# Designing a minibinder against a tail fiber assembly protein

The target is a tail fiber assembly protein: MSDFNYSFSPSNCAFYANTLKETYYAPANDWPSDAFEVSDDVTNEFTAQPPNGKKLGVVDGLPVWIDVPPPTQEELTAENELIKCRLRTVADAEIAWRQDAVETGIASGEETAVLAEWKKYRVLLMRVDTAKPEWPTVPDVQAS

The starting binder is: PFYFRLIKKKNKKKNYKKLRKLVNKYYPGKYQYIGDEELLELVFRDPKLAEIAREFEKYLESQ

Structure prediction before any mutation:
């Protein structure tokens, strides 16, 4: 029996149980070739909740806590694309039923006015540059 | 254990994703650096994680 319960794979940046090596990983040919045995103290430290602002990294083949890098411009733009998609979905929903009311001739004056506000909002929203977003003000909708 | 029946199917990745979501709900960021099989075994063996095990069993039964 090994004195070590876990091995660390630098390439996968992850810890694997030695008891599963022969029973699960070897038959599947899935045991990381660079994995090496580590103490329980090391495993417990690096599988616990990371310190604030840290993530697991590898230095000289060893696990260490490293700073979480700031998001790249590409990552920030991607997050803004998601925000824009969610805001568009809301606008589509607010427009759809009010457009139906107008088209069937039963829209109230308020429903017609709010529809125009949401349509203007949606146009402005589609023009937002997600690399440098300037979000339009969401229309204020009152319960009837 | 009964949970190995599900890890042999095409739902394996989906099920481990759900397991990690459940673990992260109760212990954000903890256990993210152990393997999927190791996490599954831990959840069902560790009494501190029993609530997660019960929720995961309910999820598996609903599939």
């Amino acid at each position: 029996m090994s004195d070590f319960n876990y091995s660390f794979s630098p390439s996968n940046c992850a810890f694997y149980a030695n008891t599963l090596k022969e029973t699960y990983y070897a038959p599947a040919n899935d045991w990381p070739s660079d994995a090496f045995e580590v103490s329980d103290d090391v495993t417990n430290e690096f599988t616990a909740q990371p310190p604030n602002g840290k993530k697991l990294g590898v230095v000289d083949g060893l696990p260490v806590w490293i700073d979480v890098p700031p998001p790249t411009q590409e990552e920030l733009t991607a997050e803004n694309e998601l925000i824009k998609c969610r805001l568009r979905t809301v606008a589509d929903a607010e427009i759809a039923w009010r457009q139906d009311a107008v088209e069937t001739g039963i829209a109230s004056g308020e429903e017609t006015a709010v529809l125009a506000e949401w349509k203007k909002y949606r146009v402005l929203l589609m023009r937002v540059d997600t690399a440098k977003p300037e979000w339009p003000t969401v229309p204020d909708v009152q319960a009837s | 254990p009964f949970y190995f029946r599900l890890i042999k199917k095409k739902n394996k990745k989906k099920n481990y994703k759900k397991l990690r979501k459940l673990v992260n709900k109760y212990y954000p960021g903890k256990y993210q650096y152990i393997g999927d099989e190791e996490l599954l075994e831990l959840v069902f063996r560790d009494p501190k994680l029993a609530e997660i095990a019960r929720e995961f069993e309910k999820y598996l039964e609903s599939q």

All structures and outcomes here are computed predictions, unverified by measurement.

## The binder loop and its neighboring helices

The first variant changes G to D at binder position 35, a loop glycine that shares a backbone hydrogen bond with target F15. The predicted effect on binding is strongly unfavorable, and the starting design remains the current lead. The variant has no reliable placement on the target. Perhaps an added carboxylate is hard to accommodate near the binder's own E37 and E38.

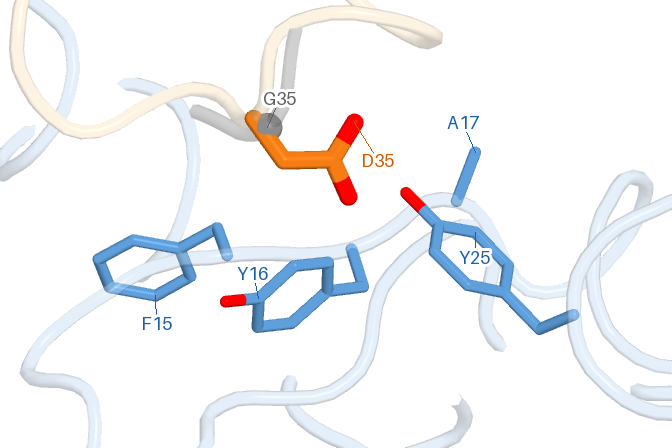
G to D at position 35 is overlaid on the lead's pose, with the old residue gray, the new one orange, and target F15, Y16, A17 and Y25 blue. In every panel, a dashed line is a polar contact in that particular model; the text goes by what most predictions agree on, which may be fewer bonds.

Next come K to F at position 30 and G to S at position 35. The lysine rests against target A48 and Q49, while the glycine pairs with target F15. Together the mutations are predicted to be sharply affinity-reducing, and both are dropped. No clear binding mode emerges, and their effects cannot be separated.

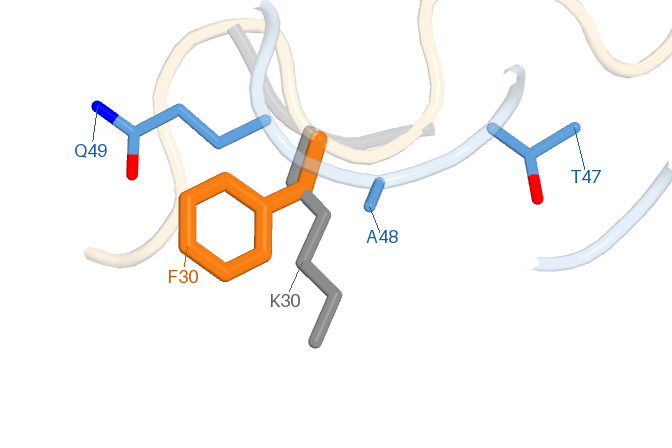
K to F at position 30 is overlaid on the lead's pose beside target T47, A48 and Q49.

Another variant combines G to S at position 35 with K to R at position 12, where the lysine in helix 2 hydrogen bonds to target Y24. The calculations indicate that this pair strongly disfavors complex formation, so the lead stands. There is no dependable complex to inspect. The serine, shared with the previous variant, may fit poorly in these surroundings, though neither variant isolates it.

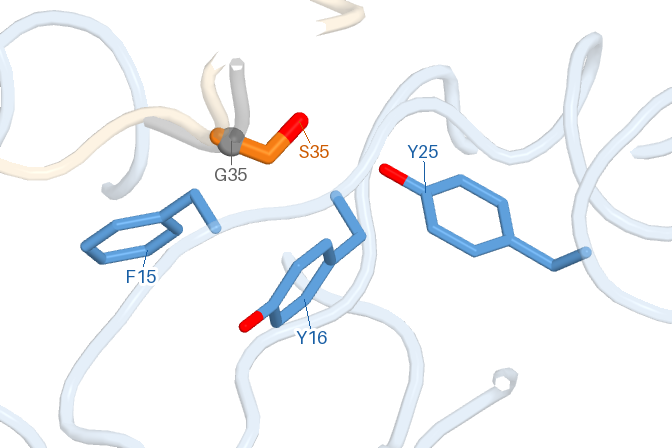
G to S at position 35 is overlaid on the lead's pose beside target F15, Y16 and Y25.

Y to T at position 31 alters a loop residue whose backbone hydrogen bonds to that of target T47. This likely disfavors complex formation by a wide margin and is not kept. The binder's placement becomes uncertain. Threonine could make the same backbone bond, so the tyrosine may matter for holding the loop in shape.

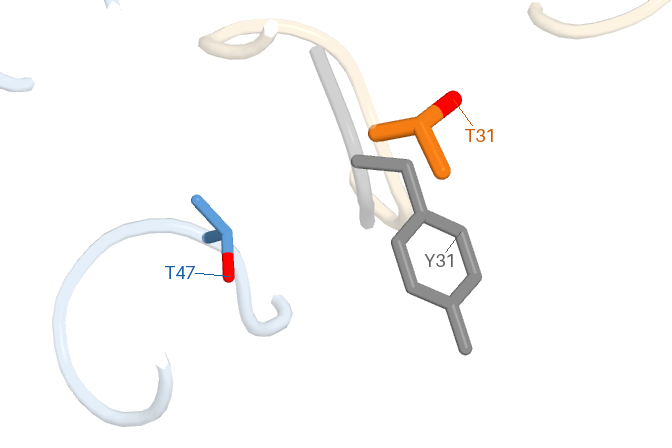
Y to T at position 31 is shown with target T47.

E to K at position 61 reverses a charge in helix 4, at a site with no persistent target contact. The variant is expected to leave the binder far less able to bind, and the glutamate stays. No convincing complex is found, and the contacts do not explain why.

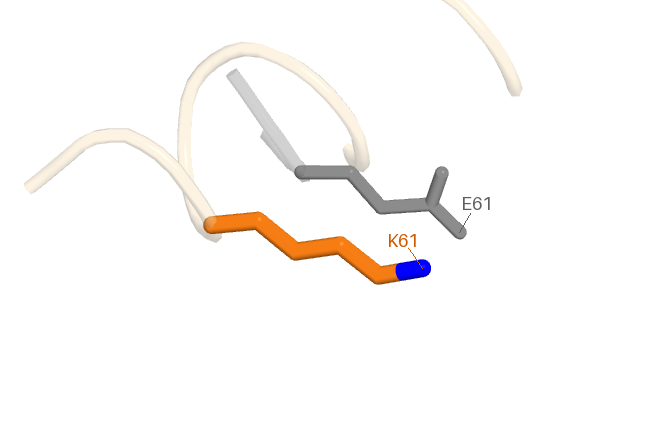
E to K at position 61 is shown with no target residue near enough to draw.

K to E at position 30 puts an acid in place of the lysine lying against target A48 and Q49. Under this mutation, the interface is predicted to become much weaker, and the lead is unchanged. The variant finds no settled orientation. Negative charge may be unwelcome here, or the shorter side chain may offer too little packing surface.

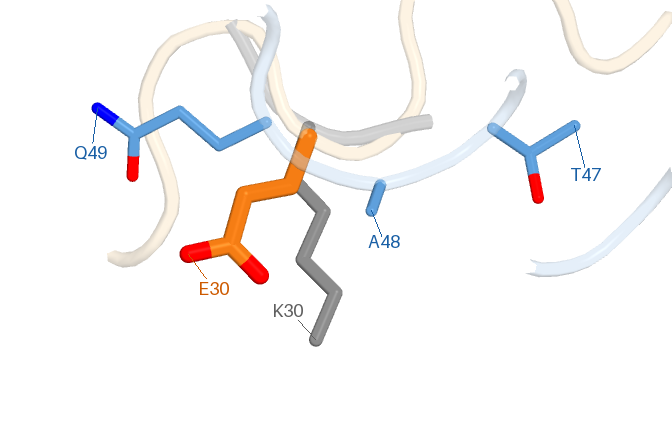
K to E at position 30 is overlaid on the lead's pose beside target T47, A48 and Q49.

## The loop and helix 3 along the target's strands

Y to F at position 33 removes a single hydroxyl. The tyrosine sits against target L56 and W65, hydrogen bonds to the backbone of that leucine, and pairs its own backbone with target F15. The computed verdict on binding is strongly unfavorable, so the tyrosine stays. Although the ring survives, the complex is no longer well defined, which suggests that the hydroxyl's bond to target L56 is an important anchor.

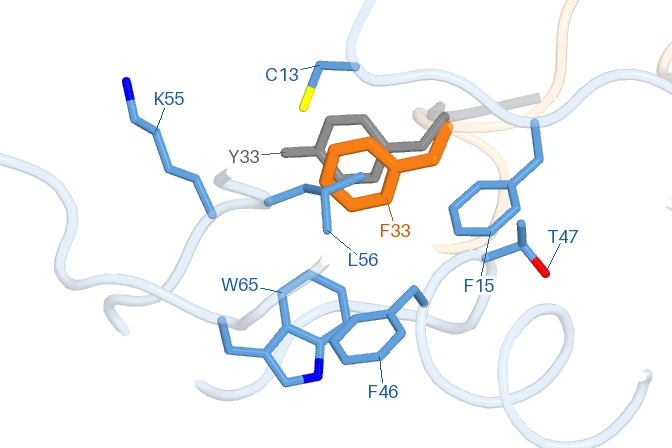
Y to F at position 33 is overlaid on the lead's pose among target F15, F46, L56 and W65.

E to Y at position 38 changes a helix 3 residue that nestles among target Y16, A17, L20 and Y25, hydrogen bonding to target Y25 and the backbone of target A17. The mutation is predicted to be severely affinity-reducing and is discarded. No trustworthy contacts can be assigned, but an aromatic ring is plausibly too large for this site.

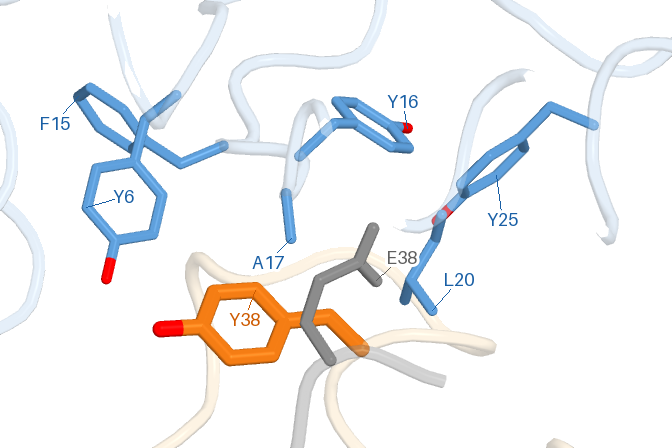
E to Y at position 38 is shown among target Y16, A17, L20 and Y25.

Q to E at position 32 is paired with E to D at position 41. The loop glutamine only grazes target P50, and the helix 3 glutamate just reaches target L20. By calculation, the pair heavily disfavors complex formation, and neither mutation is retained. The binder loses its defined position, a result that such light contacts do not account for.

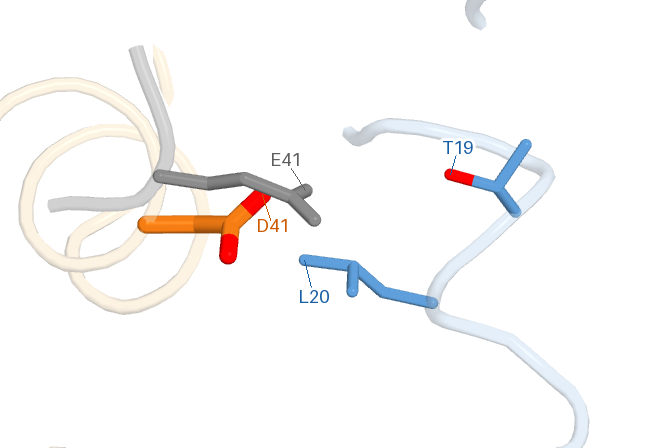
E to D at position 41 is shown with target T19 and L20.

Y to L at position 33 returns to the tyrosine held against target L56 and W65. Leucine likely makes complex formation much less favorable, and the lead holds. The modelled arrangement is again unreliable. With both phenylalanine and leucine faring badly, hydrophobicity alone seems insufficient here, since neither side chain can hydrogen bond to the target backbone.

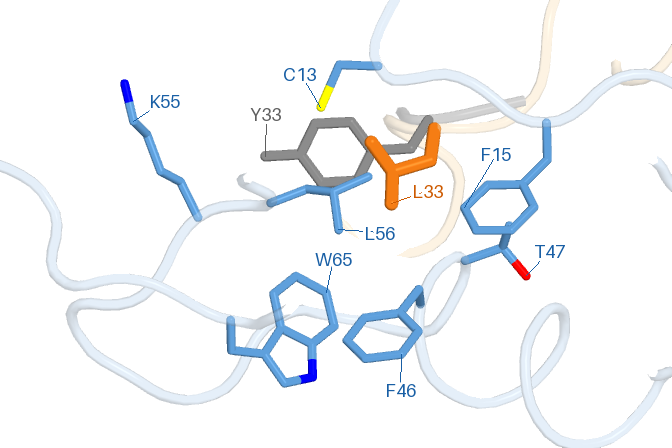
Y to L at position 33 is overlaid on the lead's pose among target F15, F46, L56 and W65.

G to A at position 29 adds a methyl group to a loop residue that brushes target A48, Q49 and P50. This variant is predicted to be far less able to bind and is set aside. It yields no credible bound structure. Glycine allows backbone angles that strain alanine, and the loop may need that freedom.

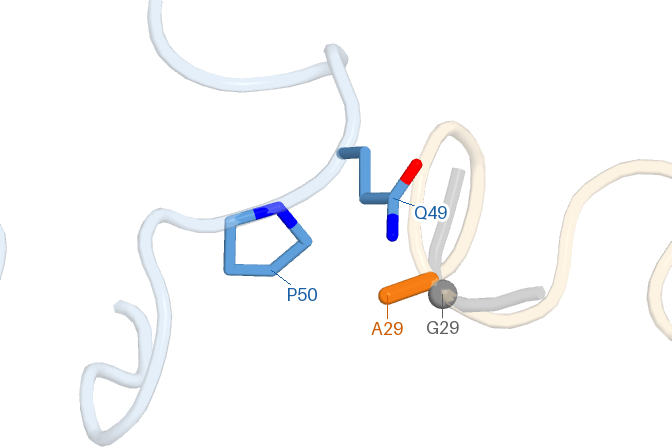
G to A at position 29 is overlaid on the lead's pose beside target Q49 and P50.

E to S at position 38 shortens and neutralizes the side chain lodged among target Y16, A17, L20 and Y25. With this mutation, the interface is expected to become much stronger, and the variant becomes the current lead. Serine keeps the packing against target Y16 and A17 and the hydrogen bonds to target A17 and Y25. It gives up target L20, but its backbone now also bonds to target Y25.

Elsewhere, binder R45 gains a hydrogen bond to target Y6, and binder K30 loses touch with target Q49. A small hydroxyl probably satisfies the same polar partners without the cost of partly burying a charge, and it may let helix 3 seat more comfortably. That reading also fits the poor result with bulky tyrosine.

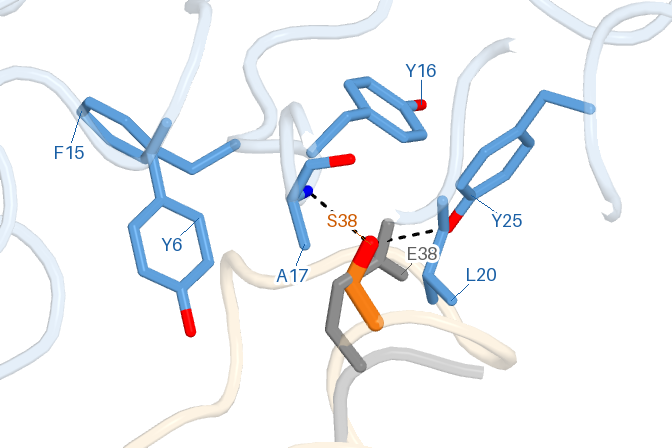
E to S at position 38 is shown among target Y6, Y16, A17, L20 and Y25.

## Around target Y24 and Y25, and back along the binder loop

F to S at position 4 comes with K to I at position 8. The phenylalanine in helix 1 leans on target Y24, whereas the loop lysine has no lasting target contact. The predicted effect on binding is very unfavorable, so neither is carried forward. No definite complex results. Losing the aromatic packing is a reasonable explanation, but the isoleucine could also contribute.

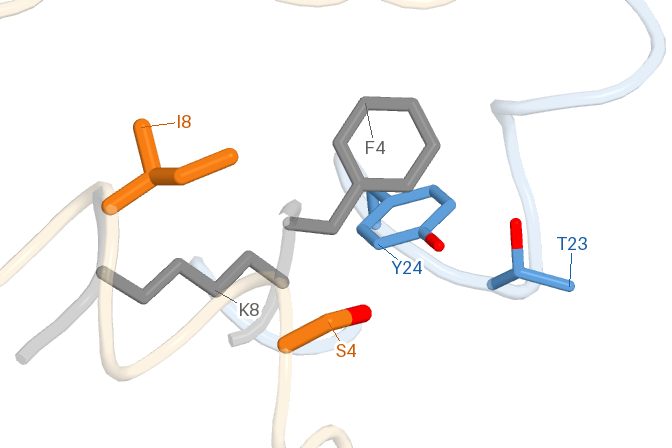
F to S at position 4 and K to I at position 8 are overlaid on the lead's pose near target T23 and Y24.

K to F at position 30 and G to S at position 35 are now made on the lead carrying S38. Here the lysine touches target A48, and the glycine pairs with target F15. The combination is predicted to be affinity-enhancing and becomes the current lead. Binder F30 lies against both A48 and Q49 of the target. Binder S35 keeps the backbone bond, while adding packing against target Y16 and a hydrogen bond to target Y25.

The neighbors adjust too. The backbone of binder P28 bonds to target Q49, and binder I34 trades target T47 for target Y6. Target Y25 gains a hydrogen bond from binder E37 and loses its bonds with binder S38. Neither mutation can take the credit alone, but the background clearly matters, because the same pair fares very badly alongside E38. Positions 35 and 38 both reach target Y16 and Y25, so shortening one side chain may make room for the other.

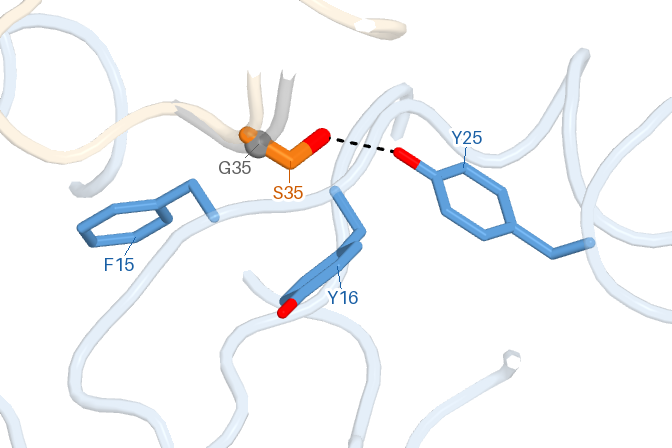
G to S at position 35 is shown with target F15, Y16 and Y25.

Y to D at position 31 and Y to F at position 33 alter two loop tyrosines, the first backbone-paired with target T47 and the second engaging target F15, L56 and W65. The calculations indicate that complex formation is strongly disfavored, and both tyrosines stay. The binder cannot be placed with confidence. The effects are not separable, but they agree with the earlier single mutations at these positions.

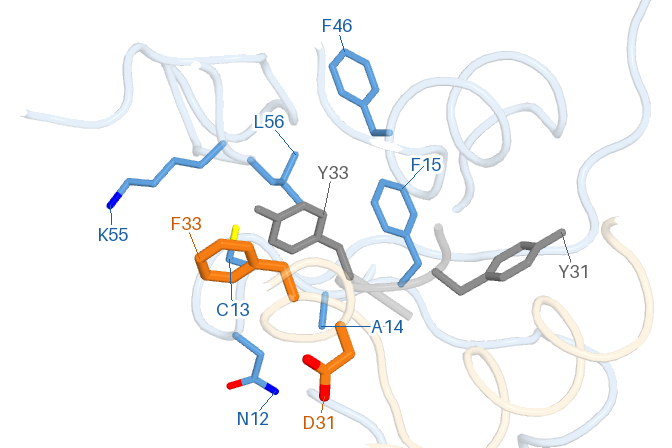
Y to D at position 31 and Y to F at position 33 are shown among target C13, F15, F46 and L56.

S to T at position 35 adds a methyl group to the serine contacting target F15, Y16 and Y25. This likely leaves complex formation about the same, and the lead keeps its serine. Threonine reproduces the backbone pairing, the packing and the hydrogen bond, so the extra methyl seems tolerated without adding anything useful.

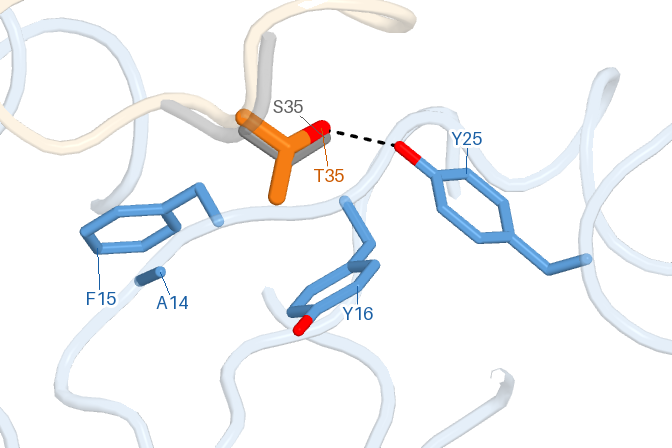
S to T at position 35 is shown with target A14, F15, Y16 and Y25.

K to L at position 12 replaces the lysine that hydrogen bonds to target Y24. The variant is expected to be about as able to bind as the lead, which keeps its lysine. Leucine makes no consistent target contact, so that hydrogen bond appears dispensable, perhaps because water competes for it.

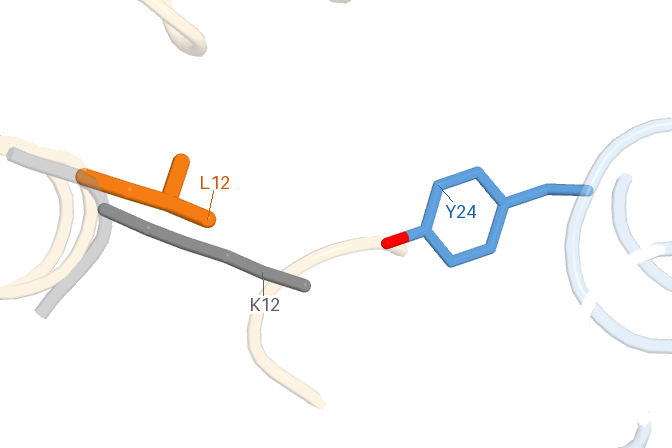
K to L at position 12 is shown with target Y24.

## The interface as a whole

The best design carries K to F at position 30, G to S at position 35 and E to S at position 38. It has a confidently modelled interface and is predicted to bind far better than the starting binder.

Its sequence is: PFYFRLIKKKNKKKNYKKLRKLVNKYYPGFYQYISDESLLELVFRDPKLAEIAREFEKYLESQ

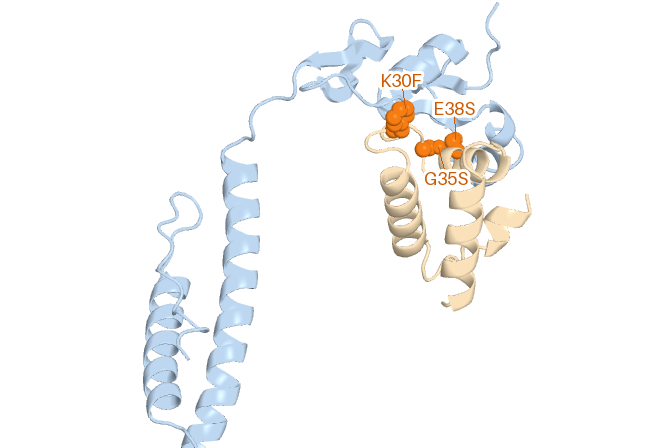
The whole final complex is shown with the target pale blue, the binder pale orange, and the side chains that differ from the start as orange spheres.

The predictions favor a binder loop that pairs its backbone with the target, meeting target T47 through position 31 and target F15 through positions 33 and 35. Tyrosine is preferred at 33, where it supplies both a ring against target L56 and W65 and a hydroxyl for the target backbone. Binder G29 and Y31 are worth keeping, possibly for the loop's shape.

Facing target Y16 and Y25, the predictions favor small, neutral side chains with a hydroxyl: serine at 38 and, once that is in place, serine or threonine at 35 together with phenylalanine at 30. At the edges, binder F4 and E37 engage target Y24, binder E41 rests on target T19 and L20, and binder R45 bonds to target Y6. Position 12 accepts either lysine or leucine.

The predictions argue against a bulky ring at 38, against losing the hydroxyl at 33 and, at least in the starting background, against acids at 30 or 35 and lysine at 61. They also disfavor every tested variant that adds a side chain at 35 while glutamate still occupies 38, so those two positions are best designed together.